The target is a nucleotidyl transferase of the AbiEii/AbiGii toxin family, from the Microgenomates group. Its site is mostly helical, with a hydrophobic patch bordered by polar side chains and a few loop residues.

Target sequence: MFTKGLSKQTQANLELLTKVSFVAKYYLAEGTALSLHFGHRFSHDLDFFSPHAEQPEVIISSLKDAGKLEIFQNDFKTFNGQLNKVKLSFFEYPYKLLNQTTQFQNIEISSTIDIGCMKIDAISSRGKKRDFIDLYTICQREKPLHELLDLFKKKYAEIEVNRLHLLKSFIYFDDAEEDVMPEMIETLD

Starting minibinder, 94 residues: LKSKTVPLKKMGVYDVSVRTEDGKELEFRAFAMLDYNGTATALGVAVLDGRDPGLMLLMEVDEDNWPEVTSATVELLETEEEFEVEEVVIRLPQ

The two are predicted to dock like this:
């Protein structure tokens, strides 16, 4: 695991969160999890996912004991906030992992394949340049896009995916190319 | 004026003309992304005047043979019916 893409405060928050019992029900995904796997870009937000969301009052009380907490949203499925000024989210997410997680400092980290499937889903919801860069990096290192698309279908088999909308989202890549470039660690050729 | 040897971008959008073995002539806009082996996967949506027919192009190209296509399939999204591809041509800028 590579920590060079994580800010000092993001790393400190991860250490704090290892001591928060409800966090064991969740796995880290999205940009920061991918940065831990590859070290390809900076990413600071901590986005956690679980099929079984923790109770809102448990989340608040546990996180207040861990640091300076700011709450933007806390319902039965979603927590959004900041811990020590770093964005922190906990999402209820019913879709099964394709691969086992790996541990980093007792935090469960999603696989690159599962992150890749989640990036395809993010692109269908009008992806940012960083989503395309992350998808490219996964496909460059792990699997061709068409194989990852087959795994995407497997991961989300129980929902009706609007395949036409998804395809249109990919061909709108030229619009995403005008988006803000993420801060890179590795040169993108 | 323009070179016909435009290099394959890491990620890009291209116009692609396809003829199926049963005689359909189709136009796609396709997103292509280069993988670790110098192969690119491209995904396209068929474009018809005033309609979206729900046809998907999946194709592979090799960076070393670009713009020649190594494989292509066309699928009707609603039914997943596949159409055999006889010819595929990537339209490059002049």
């Amino acid at each position: 695991m590579f920590t060079k893409g994580l800010s000092k405060q993001t790393q400190a928050n991860l250490e704090l969160l290892t001591k928060v019992s409800f966090v064991a029900k969740y796995y880290l995904a999205e940009g920061t999890a991918l940065s831990l796997h590859f070290g390809h870009r900076f990413s600071h937000d901590l986005d956690f996912f679980s099929p079984h969301a923790e109770q809102p009052e448990v989340i608040i009380s546990s996180l207040k004991d861990a640091g300076k907490l700011e709450i933007f949203q806390n319902d039965f499925k979603t927590f959004n906030g900041q811990l020590n000024k770093v964005k922190l989210s906990f999402f209820e997410y019913p879709y099964k992992l394709l691969n086992q997680t790996t541990q980093f400092q007792n935090i469960e980290i999603s696989s690159t394949i599962d992150i890749g499937c989640m990036k395809i889903d993010a692109i269908s919801s009008r992806g940012k340049k960083r989503d395309f860069i992350d998808l490219y990096t996964i496909c460059q290192r792990e699997k061709p896009l068409h194989e990852l698309l087959d795994l995407f279908k497997k991961k989300y088999a129980e929902i009706e995916v609007n395949r036409l909308h998804l395809l249109k989202s990919f061909i709108y890549f030229d619009d995403a190319e005008e988006d803000v470039m993420p801060e890179m660690i590795e040169t993108l050729d | 004026l323009k070179s016909k040897t435009v290099p394959l971008k890491k990620m890009g959008v291209y116009d692609v003309s396809v003829r199926t073995e049963d005689g359909k002539e189709l136009e796609f806009r396709a997103f292509a992304m280069l993988d670790y082996n110098g192969t690119a996967t491209a995904l396209g949506v068929a474009v018809l005047d005033g309609r979206d027919p729900g046809l998907m192009l999946l194709m592979e190209v090799d960076e070393d043979n670009w713009p020649e296509v190594t494989s292509a399939t066309v699928e009707l999204l609603e039914t997943e019916e596949e159409f055999e591809v006889e010819e595929v041509v990537i339209r490059l800028p002049q």

The binder meets the site mainly with its strands. Its Met11, Phe31 and Met33 lie on the area around target Phe132, Tyr136 and Phe173, while its Leu43, Val45 and Leu77 gather around target Leu167. Every structure and effect on binding described here is computed, not measured.

The first step is V45I, and it underperforms the start in silico by a wide margin. Binder Val45 rests against target Leu167, whereas the variant cannot be reliably placed on the target. Isoleucine adds just one carbon, and the contacts don't explain so large a response. The start remains the current lead.

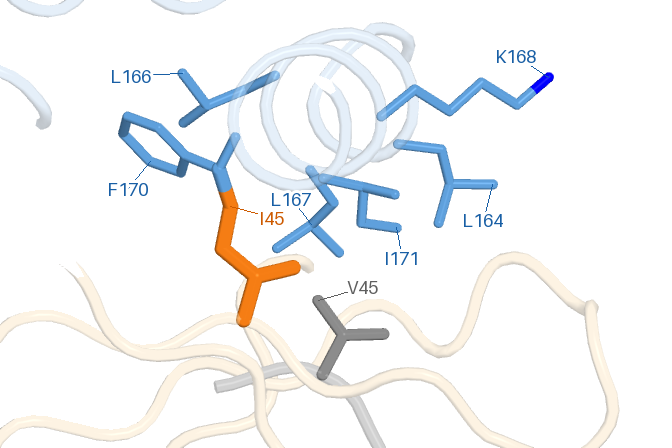
V45I, with the old side chain gray, the new one orange and target residues, including Leu164, Leu167 and Ile171, blue. The close-ups each come from a single predicted structure, whose polar contacts are dashed; only those that persist from model to model count as bonds in the text.

K10L has a strongly negative predicted effect. In a binder loop, Lys10 lies against target Tyr136 and Asp189, and with leucine no convincing complex forms. Lysine probably suits this spot because it offers a hydrocarbon stem to the ring and a positive charge near the aspartate.

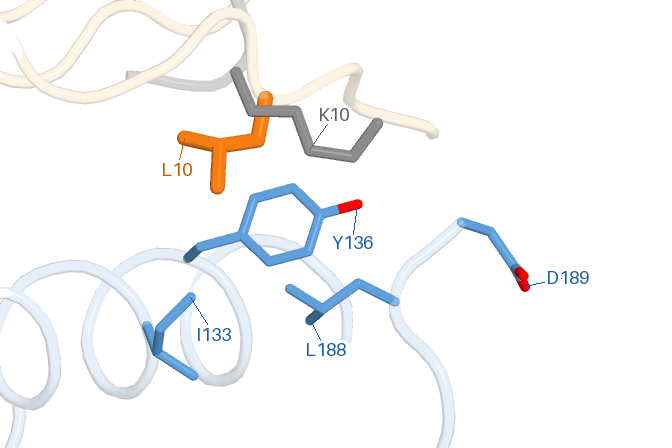
K10L beside target Tyr136, Leu188 and Asp189.

Next, L58I outperforms the start in silico and becomes the current lead. Binder Leu58 only grazes target His146, and Ile58 has no persistent contact, though binder Tyr36 picks up target Arg141. Any benefit may be indirect, since beta-branched residues tend to favor strands like this one.

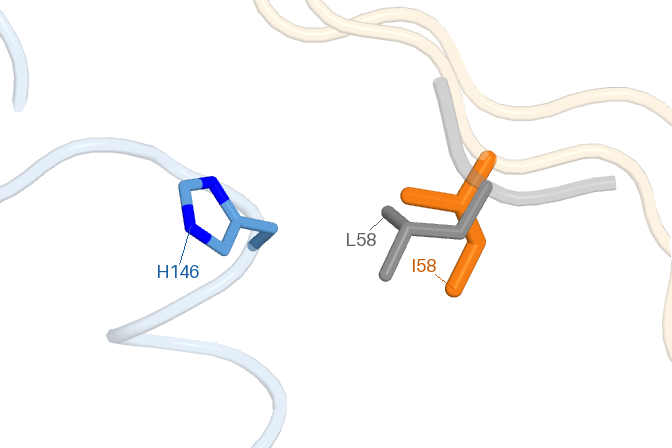
L58I near target His146.

For V13F, the predicted effect is large and negative. Binder Val13 sits on a strand against target Ile171 and Asp174. Phenylalanine keeps Ile171 and reaches target Phe173, but binder Met11 and Phe31 both lose that ring, and binder Met33 loses target Leu145. The bigger side chain appears to disrupt its neighbors' packing.

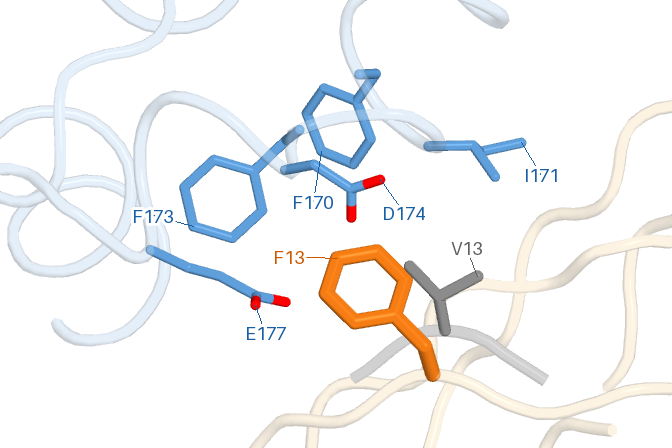
V13F with target Ile171, Phe173 and Asp174.

R29Q heavily underperforms the current lead in silico. From its strand, binder Arg29 leans on target Ile171 and forms a salt bridge with target Asp175; the variant has no dependable binding position. Glutamine is shorter and neutral, so lost reach and charge are plausible causes.

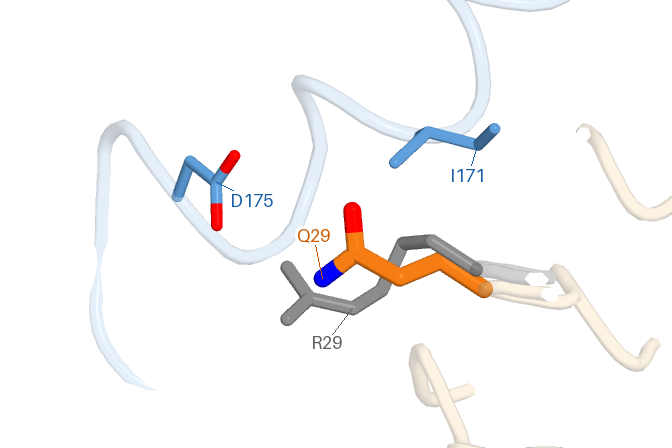
R29Q laid onto the earlier pose, by target Ile171 and Asp175.

With V13A, the predicted effect is strongly negative. Alanine lacks the branches that binder Val13 sets against target Ile171 and Asp174, and the complex becomes uncertain. Together with V13F, this suggests a position that needs a medium-sized side chain.

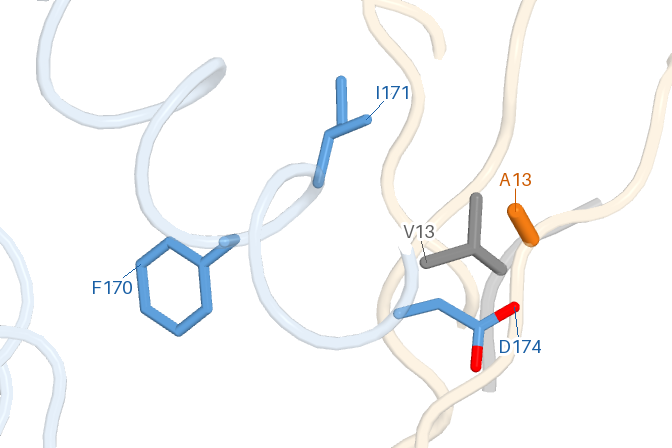
V13A laid onto the earlier pose, by target Phe170, Ile171 and Asp174.

E75I underperforms in silico. The strand residue Glu75 of the binder pairs with target Arg163, while isoleucine finds no lasting partner, and binder Leu77 also comes off target Leu167. Losing the salt bridge is the likeliest cost.

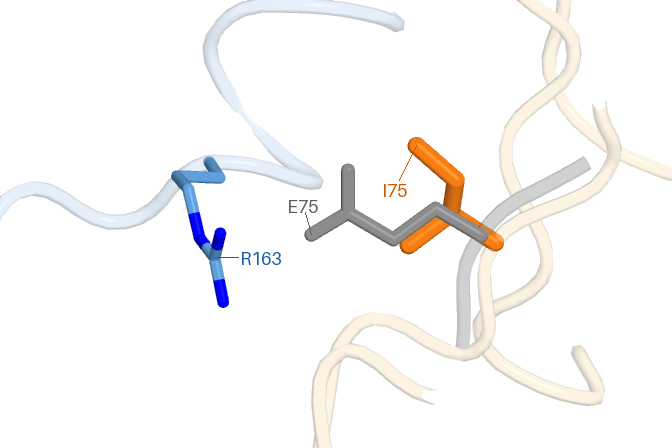
E75I opposite target Arg163.

The next step, F31V, underperforms sharply in silico. Binder Phe31 projects from a strand into the aromatic cluster of target Phe132, Phe170 and Phe173. With valine there is no credible docked arrangement, presumably because a short side chain cannot span those rings.

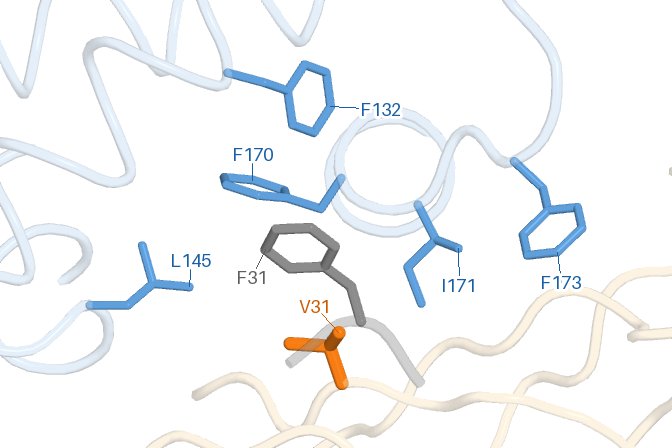
F31V among target Phe132, Phe170 and Phe173.

V45I and P53Y come together, and their predicted effect is positive, so both join L58I in the current lead. Before this step, binder Val45 touches target Leu164, Leu167 and Ile171; Ile45 keeps the leucines and trades Ile171 for Lys168. On another binder strand, Tyr53 brushes target Leu164, where proline had no stable contact.

Elsewhere, binder Met56 shifts from target Leu167 to His146, which binder Ile58 now touches too, and the backbone of binder Leu77 hydrogen-bonds to target Arg163. Binder Asp52 loses its salt bridge to target Lys168, and binder Tyr36 leaves target Arg141. Since V45I alone fared poorly, its effect seems to depend on context, perhaps Tyr53 or Ile58. Neither new change can be credited separately.

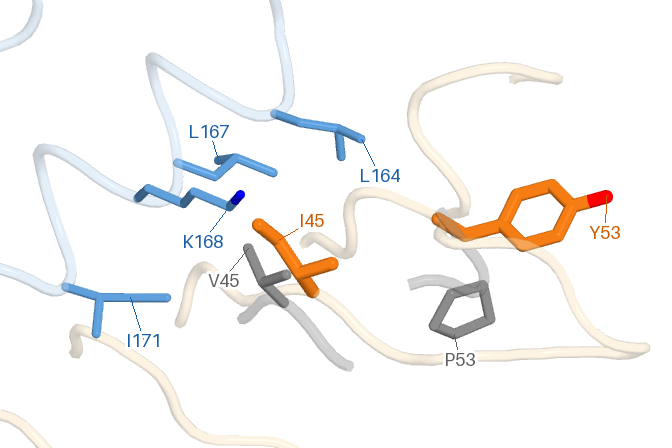
V45I and P53Y with target Leu164, Leu167, Lys168 and Ile171.

F31I gives a large negative predicted effect. Binder Phe31 is still nestled among target Phe132, Phe170 and Phe173, and the isoleucine variant has no well-defined placement. As with valine, hydrophobicity alone seems unable to replace the ring's size and flat shape.

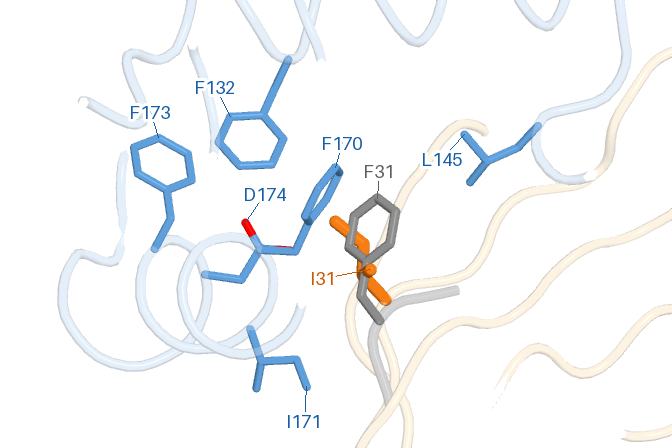
F31I facing target Phe132, Phe170 and Phe173.

L34Y with E78W performs about level with the current lead in silico, and neither is kept. Binder position 34 hydrogen-bonds to target Gln140 through its backbone with either side chain. In a binder loop, Glu78 only skims target Arg163 and Leu164, while Trp78 hydrogen-bonds to the backbone of target Leu149 and lies against target Phe152, Lys153, Val161, Arg163 and Leu166. Binder Leu43 also gains target Leu145. The contacts don't explain why this broader interface brings no predicted gain.

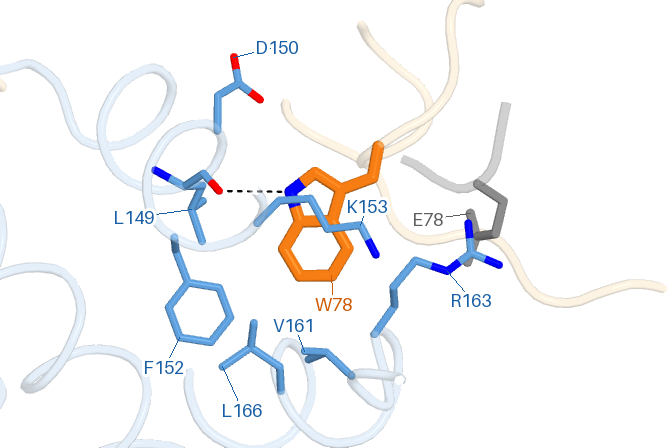
E78W, with the old binder laid onto the new pose, near target Leu149, Phe152, Lys153 and Arg163.

G12F has an essentially neutral predicted effect and is not carried forward. Glycine and phenylalanine alike make only glancing contact with target Phe173 from this strand, so the added ring apparently finds little to bury. New contacts from binder Lys10 to the backbone of target Asp189, and from binder Tyr36 to target Lys143, make no evident difference.

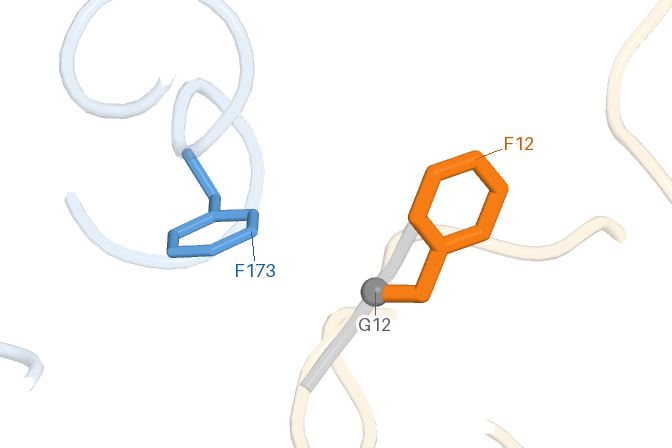
G12F next to target Phe173.

L43V roughly ties the current lead in silico, so leucine stays. At this binder strand position, valine gives up target Leu149 but holds Leu167 and Phe170, while binder Phe31 gains target Leu145. A modest trim seems tolerable.

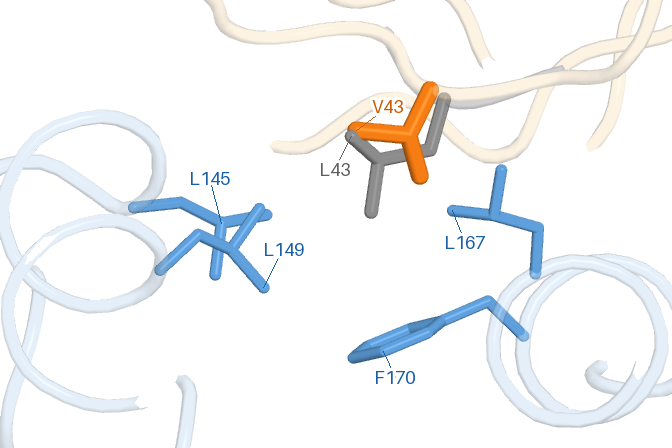
L43V with target Leu149, Leu167 and Phe170.

The pair T41F and Y53R greatly underperforms in silico. Binder Thr41 sits on a strand against target Leu145 and His146, binder Tyr53 lightly touches target Leu164, and the variant cannot be docked with any certainty. Phenylalanine may crowd the threonine's spot, or arginine may be unwelcome near the target's basic residues; the two can't be separated.

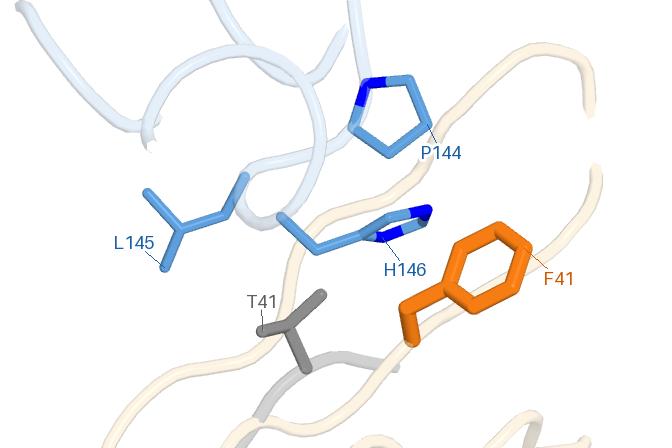
T41F laid onto the earlier pose, by target Pro144, Leu145 and His146.

For K4E the predicted effect is positive, and it joins the current lead. Neither side chain, on the binder's first strand, keeps contact with the target, though binder Tyr36 gains target Arg141, Glu142 and Lys143. The charge reversal might act through long-range electrostatics or the binder's own fold, but no direct contact explains it.

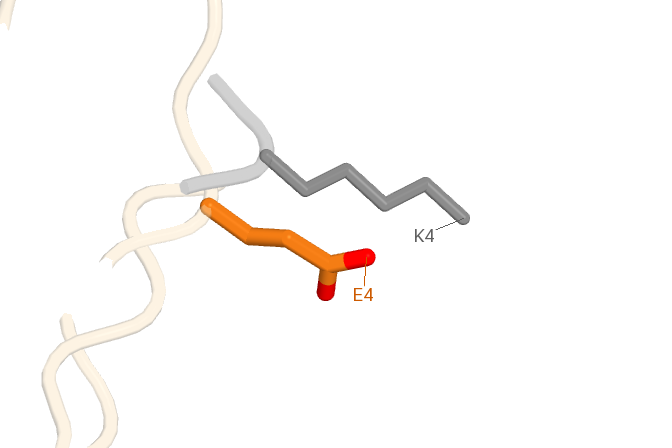
K4E, with no target residue close enough to draw.

L43A combined with I45A underperforms by a wide margin in silico. Binder Leu43 and Ile45 together cover target Leu149, Leu164, Leu167, Lys168, Phe170 and Ile171. Ala43 scarcely reaches Leu149 and Leu167, and Ala45 retains only Lys168. Other contacts rearrange, with binder Asp35 losing hydrogen bonds to target Gln140 and Leu145. Stripping this much hydrophobic packing is the probable cause, though each change's share is unknown.

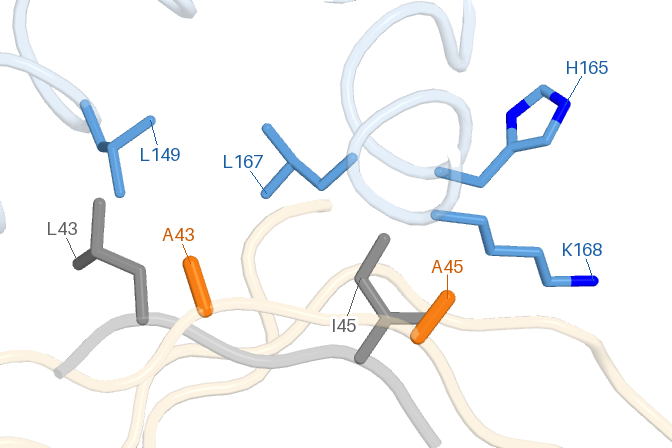
L43A and I45A, with the old binder laid onto the new pose, near target Leu149, Leu167 and Lys168.

L43P has a negative predicted effect. Proline keeps target Leu167 and Phe170 and loses Leu149, just as the tolerated valine did, so the cost more likely comes from proline disturbing the strand. Among other shifts, binder Glu75 loses its salt bridge to target Arg163, while binder Asp52 regains one to target Lys168.

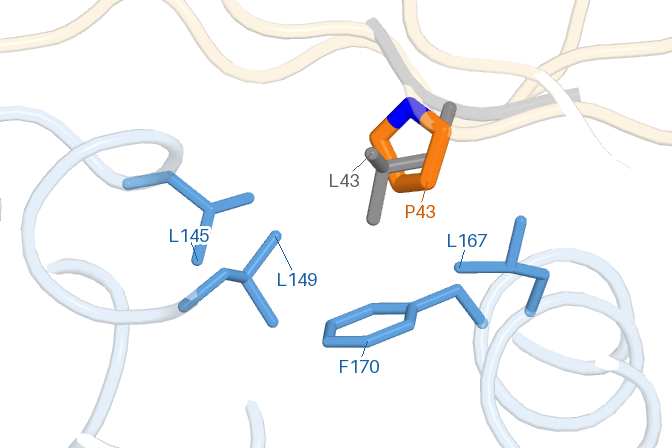
L43P beside target Leu149, Leu167 and Phe170.

E80A leaves predicted binding about unchanged and is not adopted. Binder Glu80 forms a salt bridge from its strand to target Arg163, which alanine cannot do. That pairing looks dispensable, perhaps because binder Glu75 engages the same arginine.

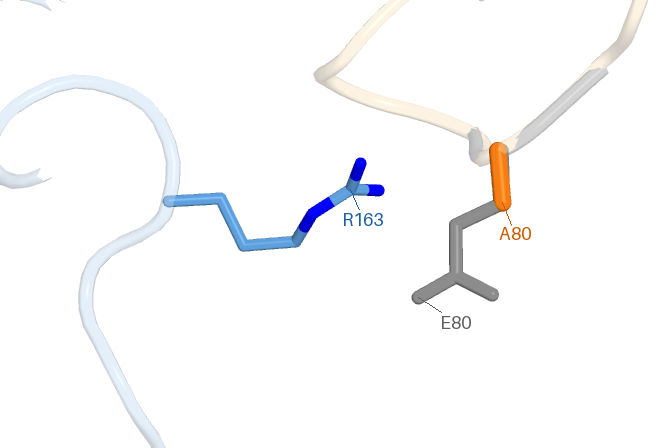
E80A near target Arg163.

The best design overall carries K4E, V45I, P53Y and L58I. It far outperforms the start in silico, and its interface is predicted with confidence.

Final sequence: LKSETVPLKKMGVYDVSVRTEDGKELEFRAFAMLDYNGTATALGIAVLDGRDYGLMLIMEVDEDNWPEVTSATVELLETEEEFEVEEVVIRLPQ

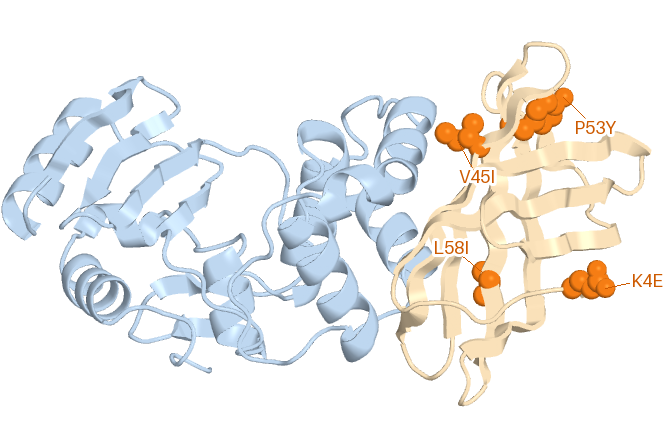
The final complex, with the target pale blue, the binder pale orange and side chains that differ from the start as orange spheres.

For this target, the predictions favor strands carrying well-fitted hydrophobic side chains. The binder wants an aromatic ring at 31 for target Phe132, Phe170 and Phe173, flanked by its Met11 and Met33, and a valine-sized residue at 13. Binder positions 43 and 45 need aliphatic bulk around target Leu167: leucine or valine at 43, and valine or isoleucine at 45, the latter favored only alongside Tyr53 and Ile58.

Around that core, the predictions favor keeping binder Lys10 near target Asp189, binder Arg29 by target Ile171 and binder Glu75 opposite target Arg163, with binder Glu4 away from the interface. They disfavor shrinking 31, resizing 13, alanines at both 43 and 45, proline at 43, the T41F and Y53R pair, and uncharged replacements at 10, 29 or 75.